# Mutating a nanobody against a predicted ester cyclase

The target is a predicted ester cyclase from Bacteroidota.

Target sequence: MTHKTVIASSAKEIVLSCVKAINEQDFKIARTFVDDDMQFIGVMGSRDGAQAYFDDMEKMKLKYDVKKAIAEGDDVCLLYDLQISGKTIFGCGWYHVEDEKITSLKVIFDPRPLL

Starting nanobody, numbered sequentially rather than by an antibody scheme: EVQLVESGGGVVQPGGSLRLSCAASGFALRRSVLYWYRQAAGIERELIARISAGGKVIYVDSVKGRFTISRDNSENTMYLQMNSLRAEDTGLYYCAAFVLREDSTQPDTYWGQGTLVTVSS

The two are predicted to dock like this:
């Protein structure tokens, strides 16, 4: 039996599954990959907890086009084009995963197209 | 072709027990992270339990201590043992797998058709 036919649960799989659910606007499913106490640090502000983060995500209706996913242990970096308010913005997200749930997210992008 | 098929749903009184099965074909269950979701009428699907390839399990608070997820790799089947059932456990129960190939940024998503659990007095 080959070890590489199906990838075991990993931080990359958790993070990309969450993003896929967000792209599908299935926020109940997306929330299942996120720890209730997740810490979000963004360009426009921070949020403590998954509820606050997903309240924002439901309003913004972001669409991610993930260009690269790089993982080291329980840390995942996504590089993506983000569709927001009719504009495309390149960004980067640093996710940390514990117990197969995202516990923190720090996001970097150029906010000038949104201002 | 990948398929997930749920079975074992039915009608049961409050306080009763039920065991759900999720049989997989087209991929080896033992290497997959597997999920149980449920959907009550008029509500979006919610996660209730997850089991990793290594056997680590996670439950949402509403089912902890009552539900047990497990798998039998020789039968390529996942199970959900549901004890102490309540009326609010009524709904369609789905098994799911989200599978990521090493070089992909898009997980493959597989869902079963669902099996109905009705808890009524």
């Amino acid at each position: 039996m080959t070890h590489k036919t199906v990838i075991a649960s990993s931080a990359k799989e958790i993070v990309l599954s969450c993003v896929k659910a967000i792209n599908e606007q299935d926020f109940k499913i997306a929330r299942t990959f996120v720890d209730d106490d997740m810490q979000f640090i963004g360009v426009m502000g921070s949020r403590d907890g998954a509820q606050a983060y997903f309240d924002d995500m439901e309003k913004m209706k972001l669409k991610y086009d993930v260009k690269k996913a790089i993982a080291e242990g329980d840390d995942v970096c996504l590089l993506y084009d983000l569709q927001i308010s009719g504009k495309t913005i390149f960004g980067c997200g640093w996710y940390h995963v514990e117990d197969e749930k995202i516990t923190s997210l720090k996001v970097i992008f150029d906010p000038r197209p949104l201002l | 072709e990948v398929q997930l098929v749920e079975s074992g749903g039915g009608v049961v009184q409050p306080g009763g027990s039920l065991r759900l099965s999720c049989a997989a074909s087209g991929f080896a269950l033992r290497r997959s992270v597997l999920y149980w979701y449920r959907q009550a009428a008029g509500i979006e699907r919610e996660l209730i339990a997850r089991i990793s390839a290594g056997g680590k399990v996670i439950y949402v608070d509403s089912v902890k201590g009552r539900f047990t997820i497990s798998r039998d790799n020789s039968e390529n089947t996942m199970y959900l043992q549901m004890n102490s059932l309540r009326a609010e456990d009524t709904g369609l129960y789905y098994c799911a797998a989200f599978v990521l190939r090493e070089d992909s940024t898009q997980p493959d998503t597989y869902w079963g058709q669902g099996t109905l659990v009705t808890v009524s007095s």

Nothing here is measured: all structures and binding effects are computational predictions.

## 1. K56->S

K56, in the binder's CDR2 loop, forms a salt bridge with target D99. Introducing K56->S lowers the predicted affinity. The mutant cannot be placed reliably on the target, but losing the charge pair is a plausible cost. The starting design remains the baseline.

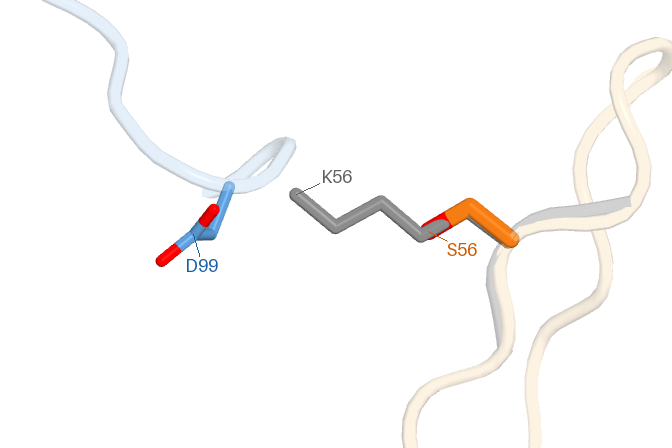
K56->S overlaid on the baseline pose near target D99, with the old side chain gray, the new one orange and target residues blue. Only one of the repeated predictions is pictured each time, with dashes for its possible hydrogen bonds; the discussion ignores those that don't recur across predictions.

## 2. T105->F + P107->Y

In the binder's CDR3, T105 rests against target V66, and P107 against target L16 and K20. The binder with T105->F + P107->Y is predicted to underperform the baseline and is set aside. Its binding geometry is uncertain. Aromatic rings may be too bulky here, though either mutation could be responsible.

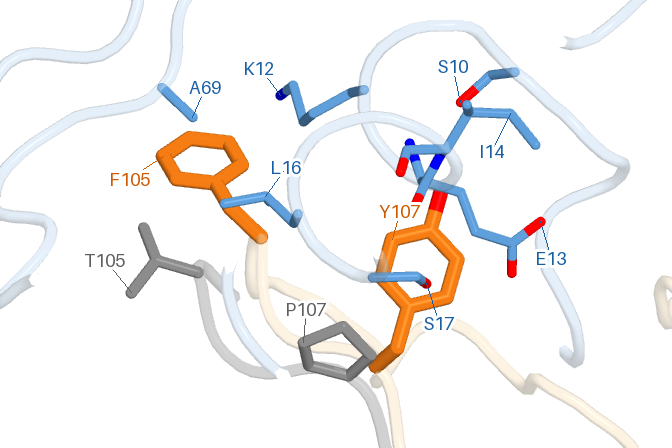
T105->F + P107->Y overlaid on the baseline pose, with target residues including K12, E13, L16 and S17.

## 3. R31->S + S32->Y + R101->N

Binder R31 (CDR1) grazes target M1, T2 and I7, its neighbor S32 has no consistent partner, and R101 (CDR3) brushes target T5 and I7. Swap in all three mutations and the nanobody ends up a weaker predicted binder, so none is kept. No dependable pose emerges, and the faint original contacts do not explain the loss.

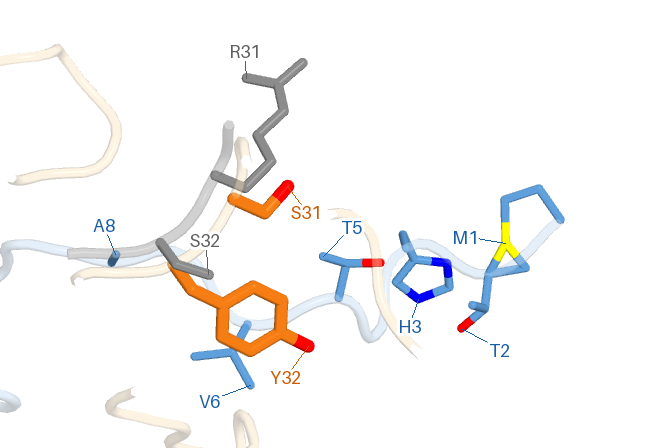
R31->S + S32->Y with target M1, T2, H3, T5, V6 and A8.

## 4. R30->K + R101->E + P107->T

Binder R30 (CDR1) makes no lasting contact, R101 skims target T5 and I7, and P107 lies against target L16 and K20. As far as predicted binding goes, this combination is detrimental, and the baseline stands. The new contacts are unresolved. Reversing a charge or removing proline's backbone constraint could unsettle CDR3.

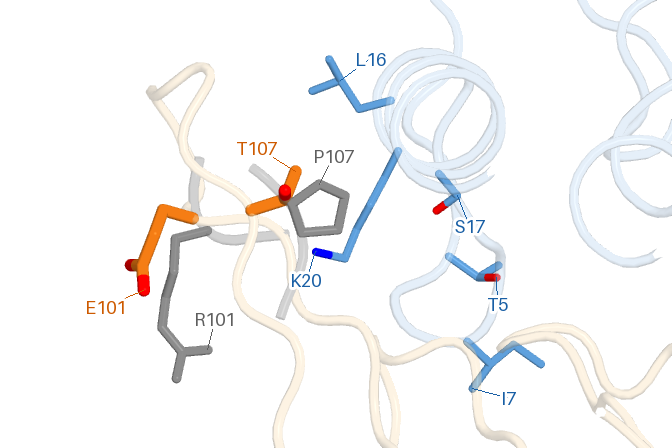
R101->E + P107->T with target T5, I7, L16, S17 and K20.

## 5. R31->S + K56->S

Binder R31 lightly touches the target's N-terminus, while K56 pairs with target D99. With R31->S + K56->S, the computed affinity falls, and the mutant is dropped. Its placement is unreliable, but K56->S is already unfavorable alone, so R31->S need not be to blame.

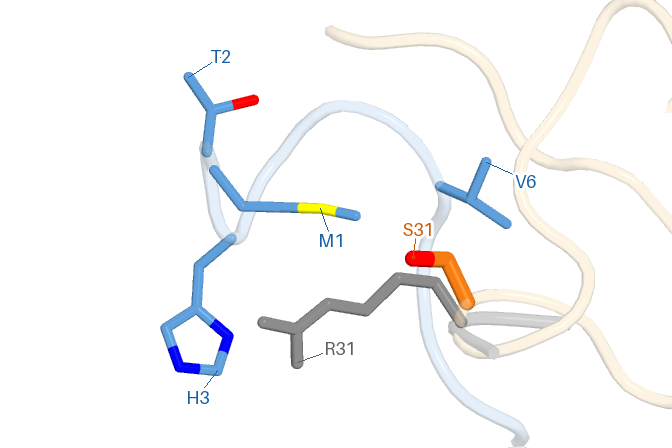
R31->S overlaid on the baseline pose near target M1, T2, H3 and V6.

## 6. V33->I + K56->S + F98->D

Binder V33 (CDR1) just reaches target E13, K56 pairs with target D99, and F98 (CDR3) leans on target S17 and F33. Together, the mutations stabilize the modelled complex, and this mutant becomes the baseline.

The binder shifts its pose. I33 packs against target E13, I14 and F33, with a backbone hydrogen bond to E13, and D98 hydrogen-bonds to target S17. S56 settles against target E100 and, like binder G54 and G55, makes a backbone hydrogen bond to it. Framework L47 moves from target T32 to I29. The new arrangement may explain why K56->S is now tolerated, but no single mutation can take the credit.

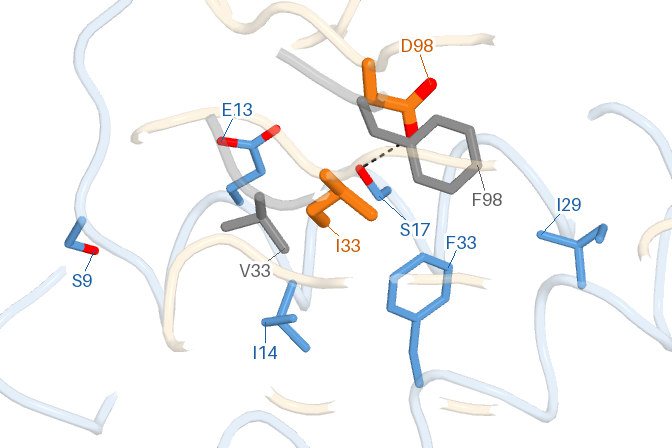
V33->I + F98->D with target residues including E13, I14, S17 and F33.

## 7. L100->M + T109->W

In CDR3, L100 nestles among target A8, K12, E13 and L16, and T109 hydrogen-bonds to target K20. Introducing L100->M + T109->W sharply lowers the predicted affinity, so both are discarded. Without a trustworthy pose, the reasons are tentative: flexible methionine may fit less snugly than branched leucine, and tryptophan cannot replace threonine's hydroxyl as a partner for lysine.

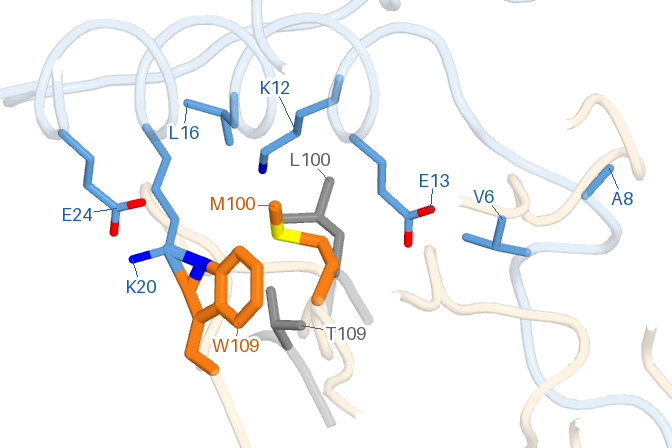
L100->M + T109->W with target residues including K12, E13, L16 and K20.

## 8. A53->L

Binder A53, in CDR2, makes only glancing contact with target E100. The binder with A53->L is predicted to outbind the baseline by a wide margin, and replaces it.

L53 packs against target S10 and E13 and makes a backbone hydrogen bond to E100. Elsewhere, binder R50 gains a hydrogen bond to target T32, while I33 loses its backbone bond to target E13. Leucine probably fills space that alanine leaves empty. Even a charged residue like glutamate offers methylene groups for such packing.

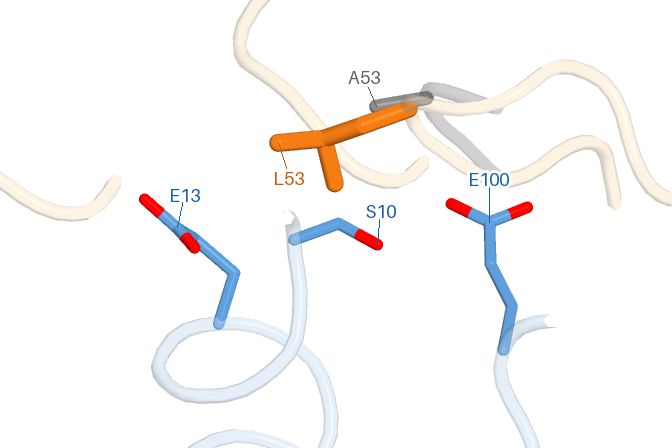
A53->L with target S10, E13 and E100.

## 9. L53->S

Binder L53 covers target S10 and E13 and bonds through its backbone to E100. Swap in L53->S and the nanobody ends up a much weaker predicted binder, so leucine stays. S53 touches target S9 and hydrogen-bonds to S9 and E13, but the E100 bond is gone. These new bonds, which compete with water, apparently cannot repay the lost packing.

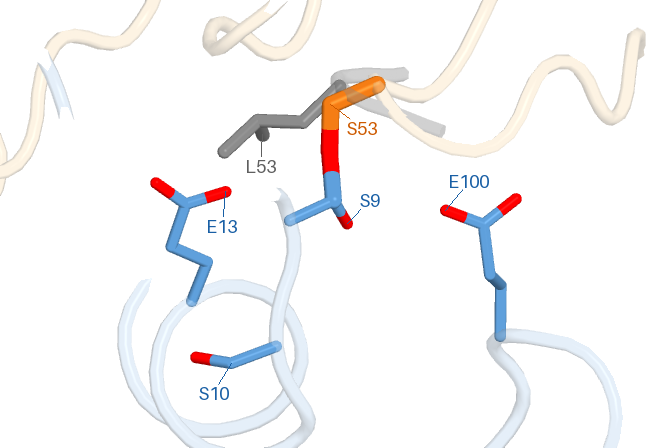
L53->S with target S9, S10, E13 and E100.

## 10. S52->A + V57->T

In CDR2, S52 sits against target E100, while V57 has no steady partner. For predicted binding, S52->A + V57->T is beneficial, and both are carried forward.

A52 only grazes target I14 and E100, T57 still makes no consistent contact, and binder G55 loses its backbone bond to target E100. These contacts do not explain the gain, which could come from either mutation.

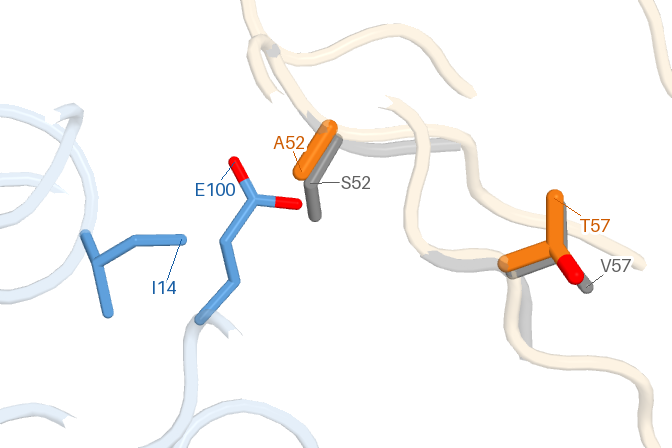
S52->A + V57->T with target I14 and E100.

## 11. P107->V

Binder P107 rests on L16 and K20 in a target helix. With P107->V, the computed affinity stays about where it was, and the baseline keeps proline. V107 retains both contacts and adds target S17, but binder L100 loses its packing on target E13 and L16, as does framework Y37 on target I29. The gain and losses may cancel.

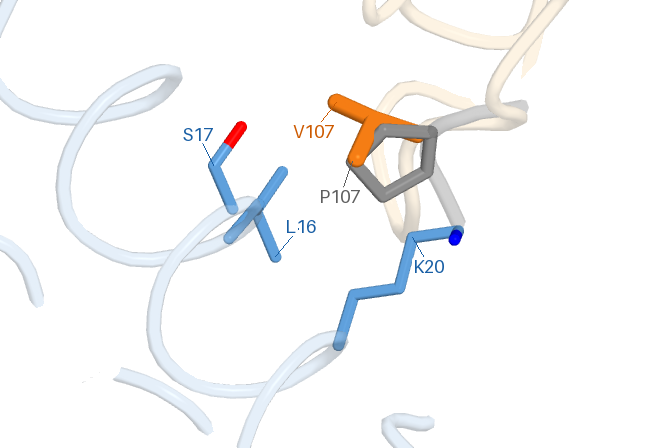
P107->V with target L16, S17 and K20.

## 12. S104->Y

Binder S104, in CDR3, brushes target L16. S104->Y destabilizes the modelled complex and is not kept. The tyrosine finds no stable partner on the target. The contacts say little about why, though a large ring might disturb the loop's shape.

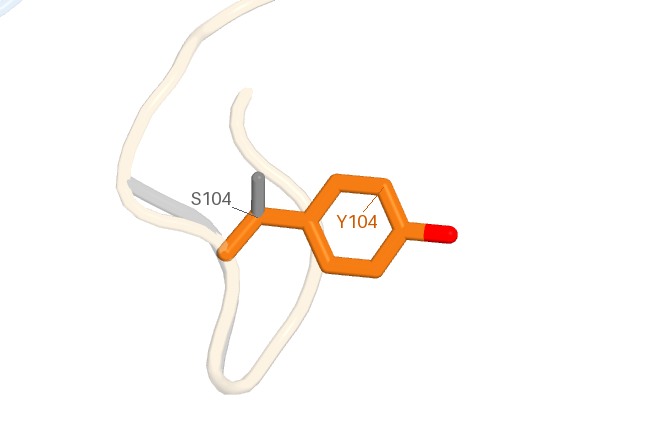
S104->Y, with no target residue near enough to be drawn.

## 13. D98->R

Binder D98 hydrogen-bonds to target S17. Introducing D98->R greatly lowers the expected affinity, so aspartate stays. The mutant has no well-defined pose. Arginine is much longer and oppositely charged, so it may crowd the site or be repelled by nearby target K20.

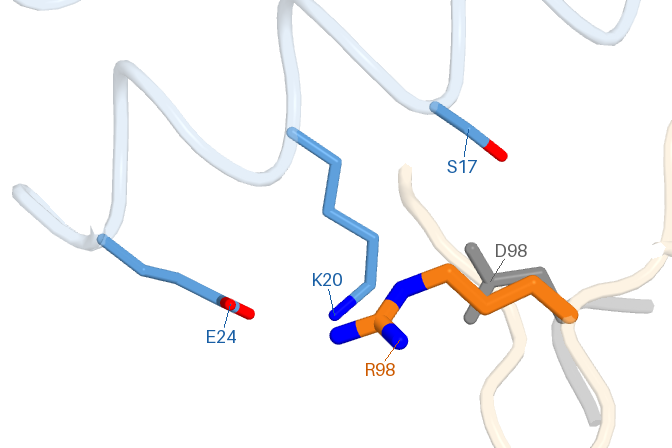
D98->R overlaid on the baseline pose near target S17, K20 and E24.

## 14. Y35->F + S56->A + L100->Y

Binder Y35 (CDR1) skims target S17 and F33, S56 hydrogen-bonds to target E100 through both backbone and side chain, and L100 lies on target E13 and L16. The triple mutant is predicted to fall far short of the baseline and is dropped.

F35 packs against target F33, and A56 keeps its packing and backbone bond but lacks the hydroxyl bond. Y100 leaves target L16, stays against E13, and hydrogen-bonds to S17 and the E13 backbone. Binder G55 regains its bond to target E100, while R50 loses target T32 and T105 loses target K68. Tyrosine may fit the leucine site poorly, but its effect is not isolated.

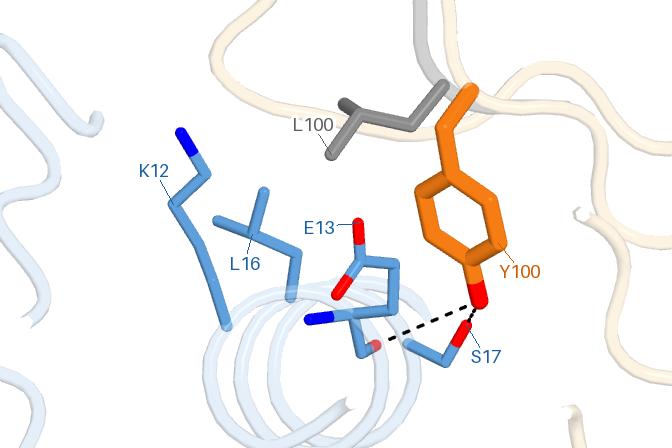
L100->Y with target K12, E13, L16 and S17.

## 15. A52->L

Binder A52 lightly contacts target I14 and E100. As far as modelled binding goes, A52->L is detrimental, and alanine is retained.

L52 packs against target I14, F33 and E100, and binder G55 recovers its backbone bond to E100. However, binder I33 loses target I14, and Y37 loses target I29. Leucine seems to win its contacts at the expense of other binder residues.

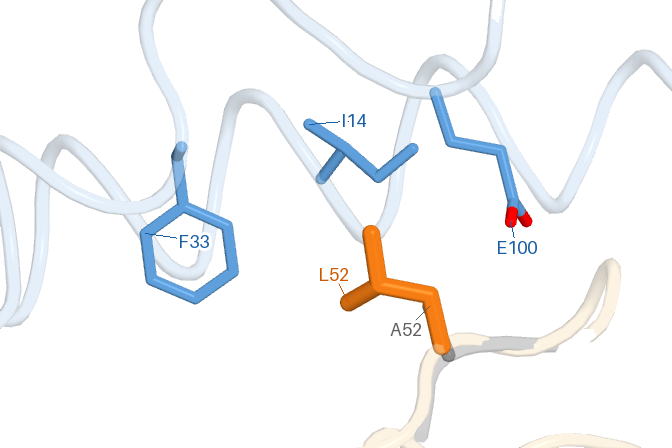
A52->L with target I14, F33 and E100.

## 16. L53->H + L100->W + T105->D

Binder L53 packs against target S10 and E13, and L100 against E13 and L16. Binder T105 touches target V66 and K68 and hydrogen-bonds to the V66 backbone. With these three mutations, the predicted affinity falls steeply, and the baseline holds. No reliable pose is found. Replacing both leucines with rings and putting a charge beside a target strand may disrupt several anchors at once.

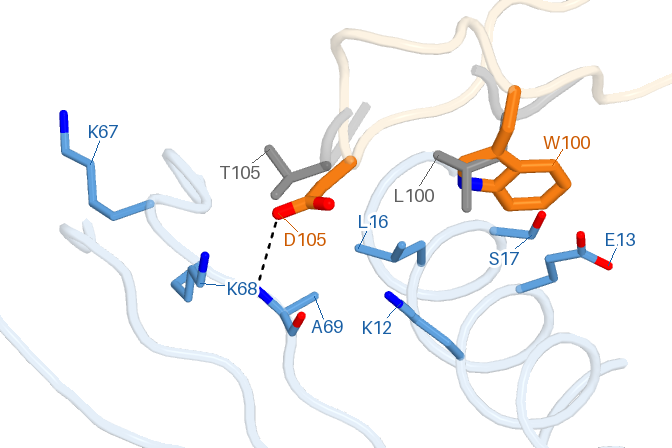
L100->W + T105->D with target residues including E13, L16, K67 and K68.

## 17. D98->L + S104->A

Binder D98 hydrogen-bonds to target S17, and S104 grazes target L16. D98->L + S104->A strongly destabilizes the computed complex, and neither is kept.

L98 touches target S17 without bonding to it, while A104 still grazes L16. Binder Y35 and L100 gain packing on target I29 and K12, respectively, and P107 gains a backbone bond to target K20. Meanwhile, binder T109 loses its bond to K20 and T105 leaves target K68. The lost aspartate is the likelier cause, although S104->A is not tested alone.

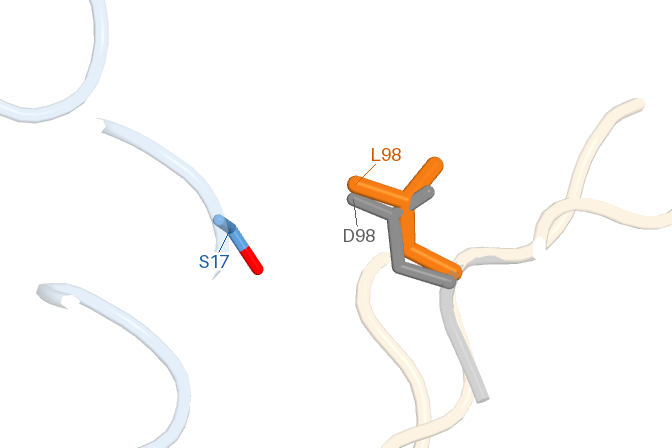
D98->L with target S17.

## 18. S56->Y

Binder S56 lies against target E100, bonding through its backbone and hydroxyl. Introducing S56->Y keeps the predicted affinity about the same, and serine stays. Y56 preserves the packing and backbone bond at E100, while its side chain touches and hydrogen-bonds to target D99. One polar contact appears to substitute for another.

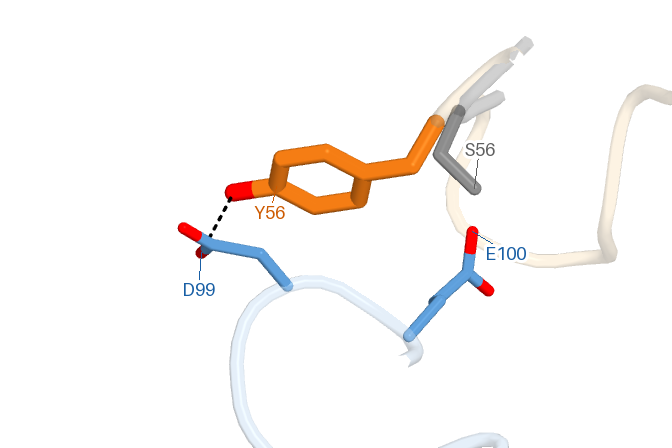
S56->Y with target D99 and E100.

## The resulting design

The best design is mutant 10, which carries V33->I + S52->A + A53->L + K56->S + V57->T + F98->D. It is predicted to bind far better than the starting nanobody, and its interface is modelled with confidence.

Final sequence: EVQLVESGGGVVQPGGSLRLSCAASGFALRRSILYWYRQAAGIERELIARIALGGSTIYVDSVKGRFTISRDNSENTMYLQMNSLRAEDTGLYYCAADVLREDSTQPDTYWGQGTLVTVSS

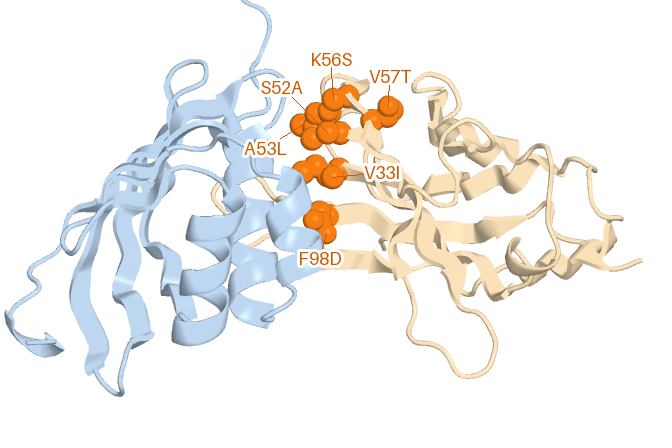
The whole final complex, with the target pale blue, the binder pale orange and the side chains that differ from the start as orange spheres.

## What this target wants from a binder

The predictions favor aliphatic packing along the target's surface from S10 to K20. The clearest case is leucine at binder position 53, which far outperforms alanine and serine. Binder I33 and L100 cover the same helix, though their evidence comes from combined mutations, and position 107 accepts proline or valine.

Around this packing, they favor short polar side chains: binder D98 for target S17, T109 for target K20, and T105 for the target V66 backbone. CDR2 holds target E100 largely through the backbone of L53, G54 and S56, and position 56 accepts serine or tyrosine. Binder Y37, L47, R50 and I58, never mutated here, cover the target patch formed by I29, T32 and F33.

The predictions argue against bulk at binder positions 52 and 104, arginine or probably leucine at 98, and trading the packing of L53 for hydrogen bonds. Every combination that replaces L100 also fares far worse. Extra size appears to help where it fills a gap while preserving the surrounding packing.